The starting design, a 68-residue helical minibinder, was modelled against ribosome-binding factor A from an FCB group bacterium. Every structure and outcome described here was computed, and no binding was measured.

Target sequence: MPSYRPESVGKAIQVALSEILHTETRDPGLSEVTITAVTMSRDLRTARVYISVMSGSVAQTEALERLMGAISFLRRALAQRVQLRHVPELVFAWDDSITQGARIEQLLNNLNT

Starting binder sequence: ESREEKRRALLIRFHNAYTDYVEKNGDPSEEVREALKEVLKAFKNPDTSIEELKKYLEEFKEVLKENQ

Folding the sequences together gives this model.
Amino acid sequence: MPSYRPESVGKAIQVALSEILHTETRDPGLSEVTITAVTMSRDLRTARVYISVMSGSVAQTEALERLMGAISFLRRALAQRVQLRHVPELVFAWDDSITQGARIEQLLNNLNT
Amino acid sequence: ESREEKRRALLIRFHNAYTDYVEKNGDPSEEVREALKEVLKAFKNPDTSIEELKKYLEEFKEVLKENQ
Repeated sequence: MPSYRPESVGKAIQVALSEILHTETRDPGLSEVTITAVTMSRDLRTARVYISVMSGSVAQTEALERLMGAISFLRRALAQRVQLRHVPELVFAWDDSITQGARIEQLLNNLNT
Repeated sequence: ESREEKRRALLIRFHNAYTDYVEKNGDPSEEVREALKEVLKAFKNPDTSIEELKKYLEEFKEVLKENQ
């Protein structure tokens, strides 16, 4: 059974990272982070980790900074939970789909009134 | 947009530009890392104005171009 398809690896990493953030960190800023998706590069060497935080921009910035500072820890913890040929580089991206959708809807409503 | 919404949008644009850069170019140089720290510091300061944040974002994008 092929276990190395990018979509399957991405889902495994999403589950593992979510568990790591909730069980292996006591930082309240990181406990507010939700991992909404993980997409893998074709060669499986990079994981783009989509995150969401329902806090203001200062708190979002602090969470991002803490995530970036924790990359080595997260990669080591990931290696303990998921069997991978190599542990991918982690890059974080904001999942702003809810905010973008609401903003676009608001702009369209303003044009119609 | 509210001031908070504008700040959040700028943070997202900054971070997505950084993420796209790293995916294409690999581990960032020290110059890129230092520029990243300066932008994050500006966003962590709630009094940094929208105009200042836009300037930080433009300067950061120039650093990324210079380090491709």

The binder's first helix ran from target S57 and Q60 to the strand holding target V91 through W94, and its D20 and E23 formed salt bridges with target R48. Its second helix lay against target T61, E62, E65 and M68. This design was the initial lead, and all mutations below were in the binder.

The first design combined E4->S and L40->H. In the first helix, E4 had hydrogen-bonded to the backbone and side chain of target S57, while L40, in the second, had rested against target T61 and E65. The design ranked worse and could not be placed reliably. Either the shorter reach of serine or the polarity of histidine may have been responsible.

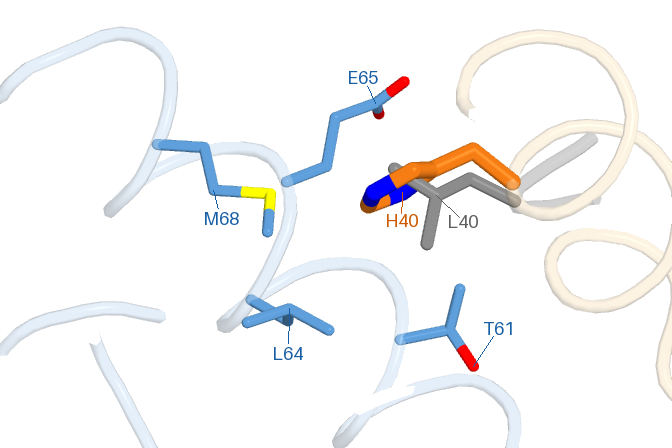
L40->H laid onto the earlier pose near target T61, L64, E65 and M68, with the old side chain gray, the new one orange and target residues blue. In every panel, a dashed line is a polar contact in that particular model; some don't hold up in repeat predictions, and the text doesn't count them.

Next came H15->N and F43->L. H15 had contacted target L64, F92, A93 and W94 and hydrogen-bonded to the F92 backbone, and F43 had touched target T61. The prediction was about level, so the lead stayed. N15 kept the backbone bond and the L64 and W94 contacts, and L43 still reached T61. Binder T19 traded its bond to target F92 for one to R48, and binder R7 lost its bond to target S57.

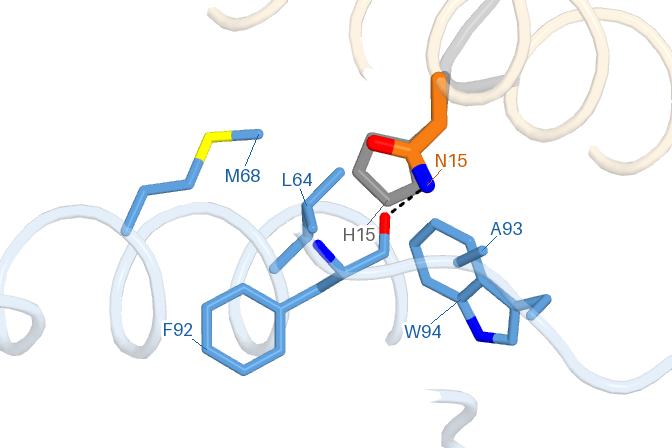
H15->N beside target L64, M68, F92, A93 and W94.

E4->D shortened the side chain bonded to target S57 while keeping its charge. This design came out behind in the prediction, with no dependable placement. Charge alone was evidently insufficient, and the bonds to S57 probably needed glutamate's length.

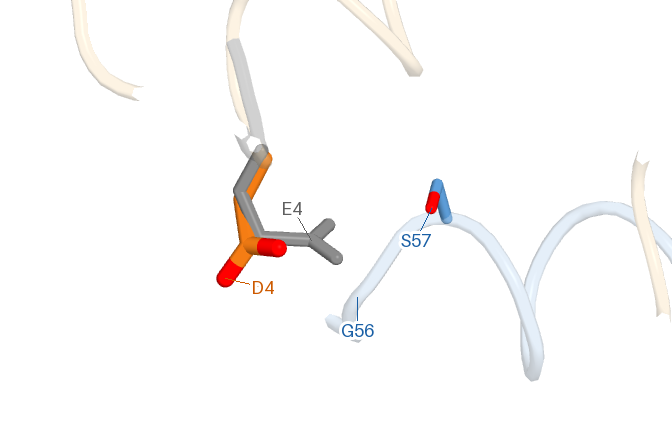
E4->D laid onto the earlier pose near target G56 and S57.

I12->H altered a first-helix residue that had lain against target W94 and D96. Predicted affinity was much higher, and this design became the current lead. H12 kept both contacts and added hydrogen bonds to target Q60 and D96, while binder N16 gained one to the target W94 backbone. Histidine likely suited this partly polar site because its ring can both sit against tryptophan and form bonds that isoleucine cannot.

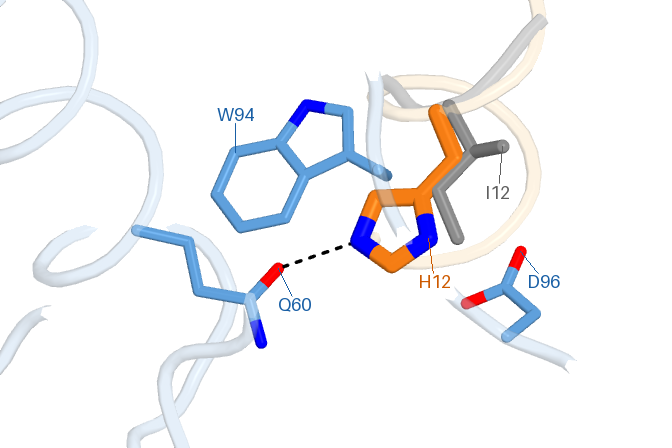
I12->H among target Q60, W94 and D96.

On that background, E4->L and N16->S changed the residues bonded to target S57 and to the target W94 backbone, respectively. The design scored far below the current lead, and its position was uncertain. Leucine's side chain cannot hydrogen-bond and serine may have been too short, but the two effects could not be separated.

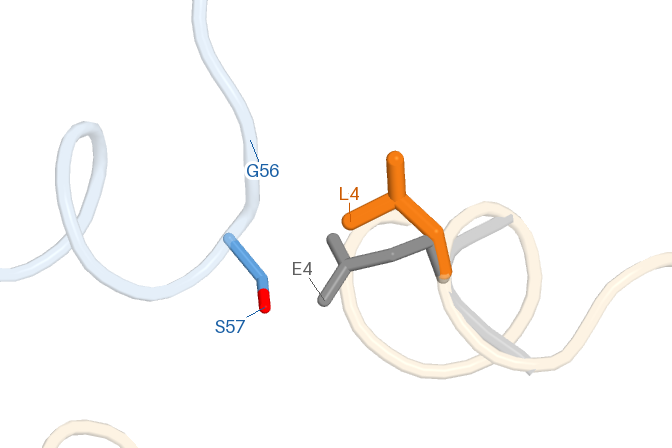
E4->L laid onto the earlier pose near target G56 and S57.

H15->M was paired with K44->L. H15 had been touching target L64, F92 and W94, with hydrogen bonds to the latter two. K44, in the second helix, had lain along target T61, E62 and E65, forming a salt bridge with E65. The pair was predicted to weaken binding greatly, and no trustworthy complex emerged. Both replacements were nonpolar, so the loss of either set of polar interactions could have contributed.

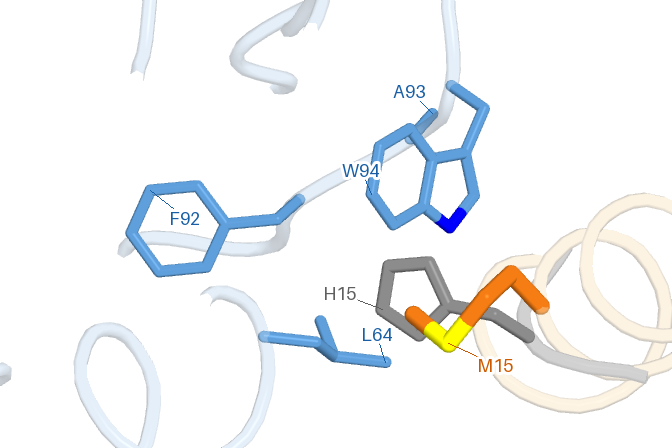
H15->M laid onto the earlier pose near target L64, F92, A93 and W94.

L11->H and T19->W both fell in the first helix. L11 had sat against target Q60 and T61, and T19 against target V91 and F92, with a bond to the F92 backbone. This design ranked far worse and lacked a reliable binding mode. Tryptophan may have crowded the strand, or histidine may have fitted poorly in the leucine's place.

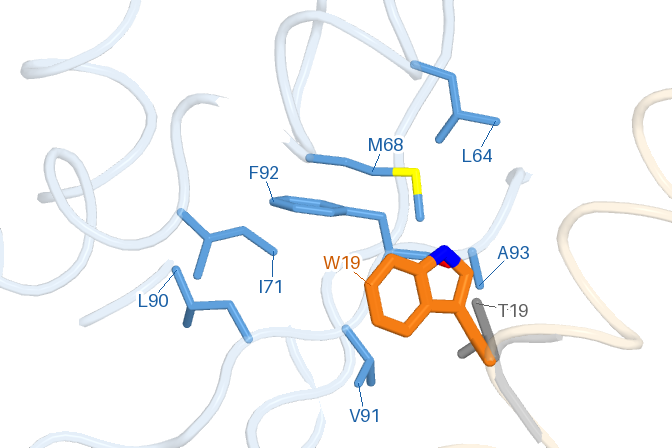
T19->W laid onto the earlier pose near target residues including L64, M68, V91 and F92.

K37->M changed a second-helix residue with no consistent target contact. The ranking was essentially unchanged, and the mutation was not kept. M37 made no lasting contact either, in keeping with a position at the margin of the interface.

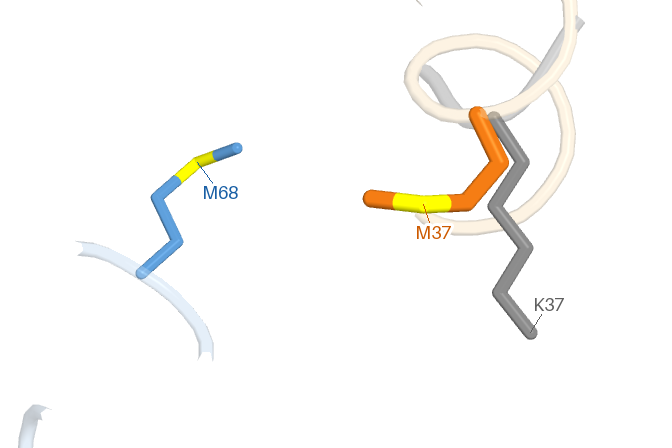
K37->M near target M68.

L11->D and E23->D placed aspartate at a site touching target Q60 and T61, and at one that touched target V91 and formed a salt bridge with R48. Predicted affinity was much lower, and the binder's placement was doubtful. Partly burying a charge at position 11 could have been costly, as could shortening the reach toward R48.

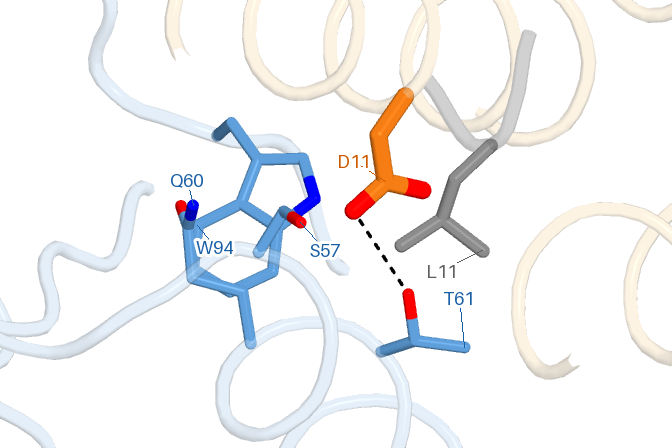
L11->D among target S57, Q60, T61 and W94.

K44->V replaced only the lysine that lay along target T61 and E62 and paired with E65. The design came out far behind in the prediction and had no reliable pose. Valine lacks both the length and the positive charge that appeared to suit this acidic patch, and it is also less favorable in a helix.

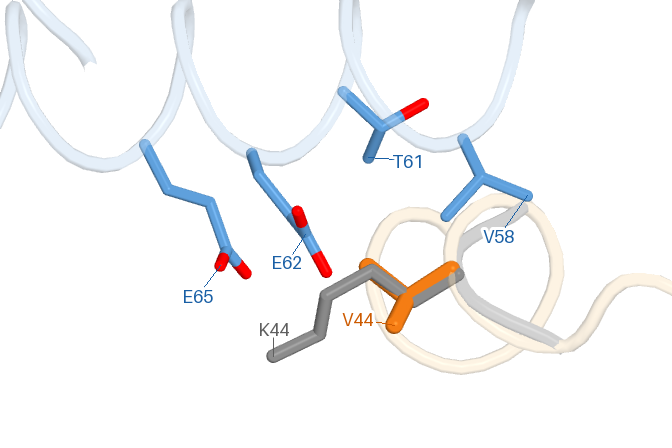
K44->V laid onto the earlier pose near target V58, T61, E62 and E65.

K65->E reversed a charge in the binder's third helix, where the lysine had made no regular target contact. The design scored about even with the current lead and was not adopted. The glutamate also stayed clear of the target, which probably explained the indifference.

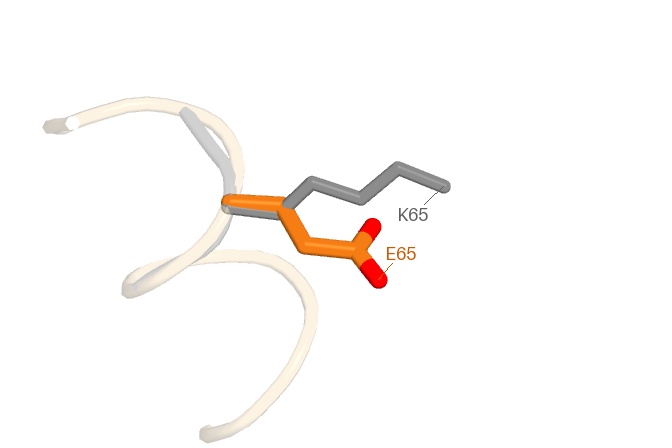
K65->E, with the old binder laid onto the new pose and no target residue close enough to draw.

K37->M was then combined with L57->I in the third helix, neither original residue having held a steady target contact. The design ranked better and became the current lead. M37 grazed target E65 and M68, binder I57 stayed off the interface, and binder L11 and N16 gained contact with target W94. Meanwhile L11 left target T61, and binder H15 lost its bond to W94. Since K37->M alone had been neutral, L57->I may have adjusted the helix packing, alone or together with M37, but the contacts gave no clear explanation.

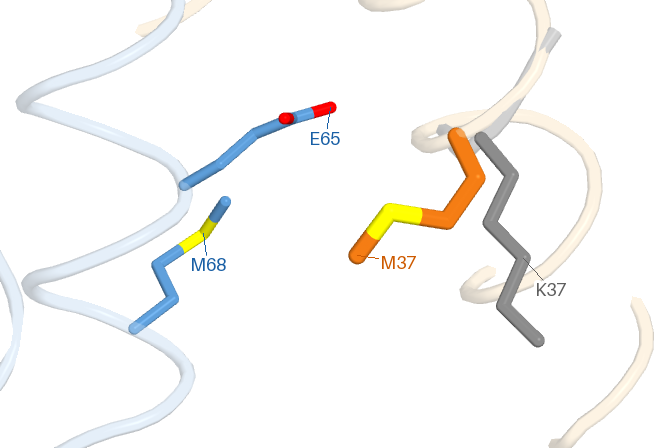
K37->M beside target E65 and M68.

R33->Y changed a second-helix residue that had not consistently reached the target. Predicted affinity hardly moved, and the lead was retained. Y33 brushed target M68 and binder M37 settled against it, so extra nonpolar contact at this edge seemed to add little.

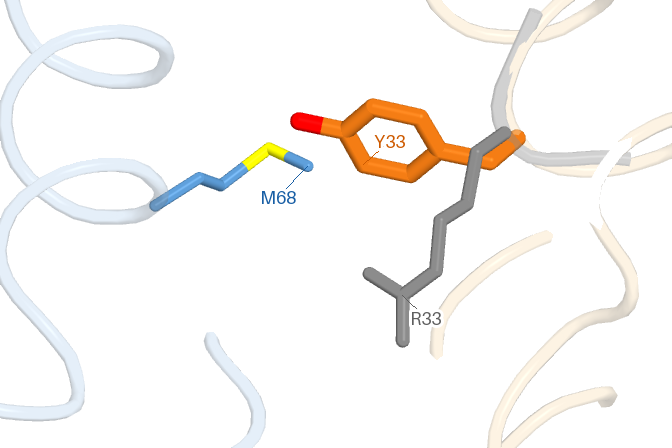
R33->Y near target M68.

R7->L and M37->S altered the first-helix arginine hydrogen-bonded to target S57 and the methionine lightly touching target E65 and M68. The design scored far below the current lead, and its placement was unresolved. Losing the arginine's bond was a plausible cause, though an effect of serine could not be excluded.

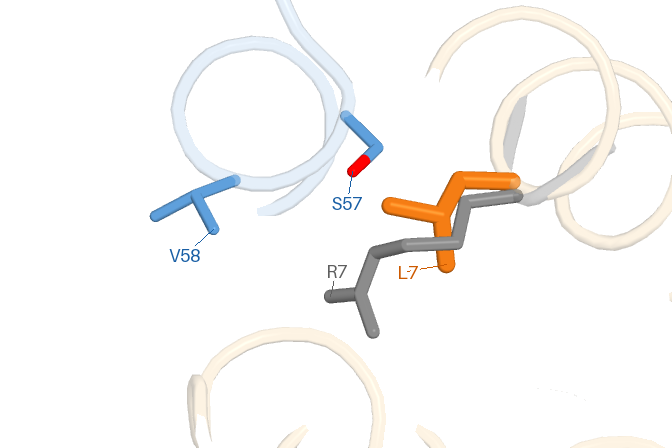
R7->L laid onto the earlier pose near target S57 and V58.

R7->L was also paired with E23->Y. R7 had bonded to target S57, while E23 had touched target V91 and formed a salt bridge with R48. These mutations were predicted to weaken binding substantially. L7 only skimmed S57, whereas Y23 lay against target S41, T46 and R48 and bonded to the S41 backbone. Binder K44 and P46 lost touch with target E62 and V58, respectively. The tyrosine's new contacts apparently did not offset what was lost.

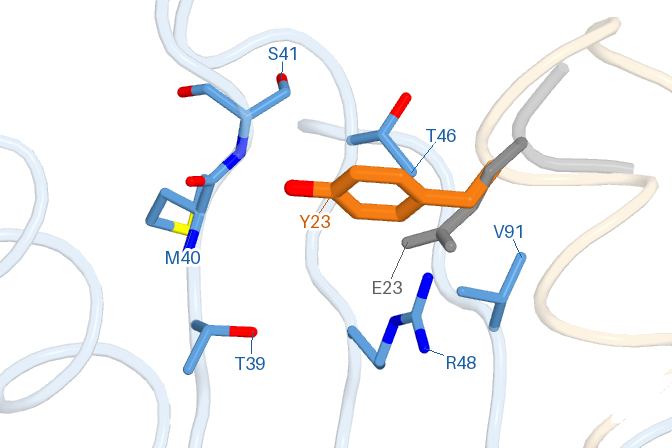
E23->Y among target residues including S41, T46, R48 and V91.

R8->Y and F43->I changed residues resting against target S57 and Q60 and against target T61, respectively. The design ranked far worse, with no credible placement. A rigid ring may have fitted poorly where the flexible arginine lay, or isoleucine's branching may have disturbed the second helix. Leucine had earlier been tolerated at position 43, alongside H15->N.

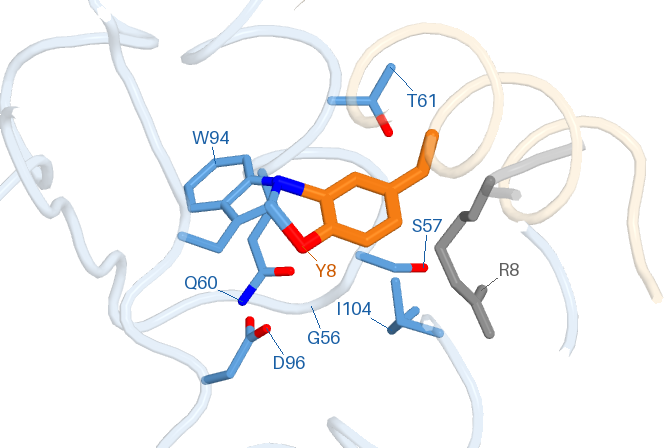
R8->Y among target residues including S57, Q60, W94 and D96.

L11->F was combined with K44->A. L11 had contacted target Q60 and W94, and K44 had spanned target T61, E62 and E65 with its salt bridge. Predicted affinity was much lower. The binder adopted a different pose, with F11 against target L64 and A93 and A44 just reaching target T61. Extra bulk at position 11, loss of the salt bridge, or both may have displaced it.

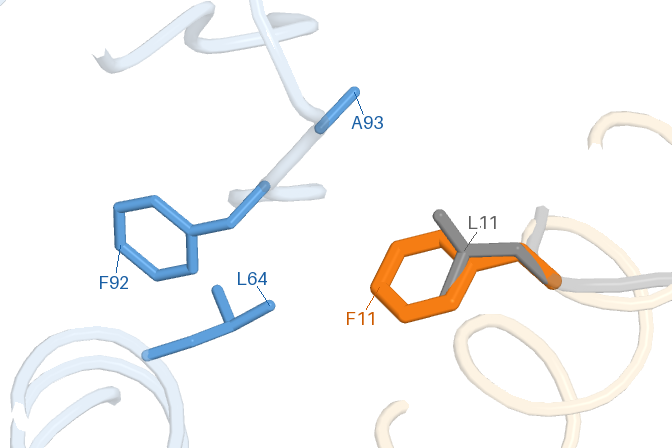
L11->F near target L64, F92 and A93, with the old binder laid onto the new pose.

H15->N was tested alone, replacing a histidine that lay against target L64 and F92 and bonded to the F92 backbone. The design came out behind in the prediction. N15 kept that bond and touched target L64 and W94, but no longer lay against F92, and binder N16 lost its packing against W94. The smaller side chain may have filled the site less well. The same mutation had been neutral alongside F43->L in the starting design, so its cost seemed to depend on context.

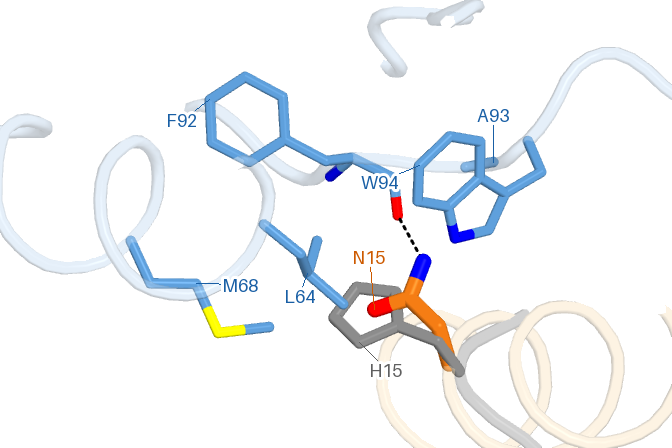
H15->N beside target L64, M68, F92, A93 and W94.

The best design overall carried I12->H, K37->M and L57->I. It ranked far better than the start, and its interface was predicted with confidence.

Final binder sequence: ESREEKRRALLHRFHNAYTDYVEKNGDPSEEVREALMEVLKAFKNPDTSIEELKKYIEEFKEVLKENQ

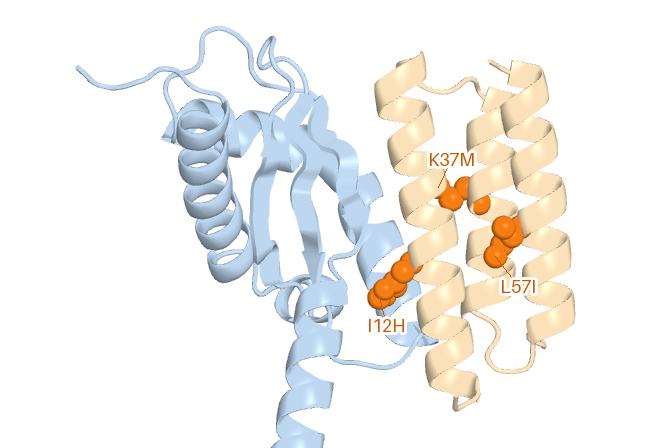
The final complex, with the target pale blue, the binder pale orange and the side chains that differ from the start as orange spheres.

Overall, the predictions favored a first helix that combined close packing with hydrogen bonds. The clearest preferences were for histidine at binder position 12, linking target Q60, W94 and D96, and full-length glutamate at position 4, reaching target S57. Histidine at 15 was preferred to asparagine in the final background. In the second helix, the predictions favored lysine at 44, whose long, positive side chain met target E65.

Support was less direct for binder R7 and R8 near target S57, a medium-sized nonpolar L11, N16 and T19 bonding to the target strand's backbone, E23 opposite target R48, and nonpolar L40 and F43 over target T61, because these were changed only in pairs. Binder D20 also paired with target R48 but was never varied. Single mutations at binder positions 33, 37 and 65 made little difference, although M37 and I57 helped together. The predictions argued against shortening the charged side chains at the interface or making them nonpolar, and more tentatively against adding charge or bulk at position 11 or large rings at 8, 19 and 23.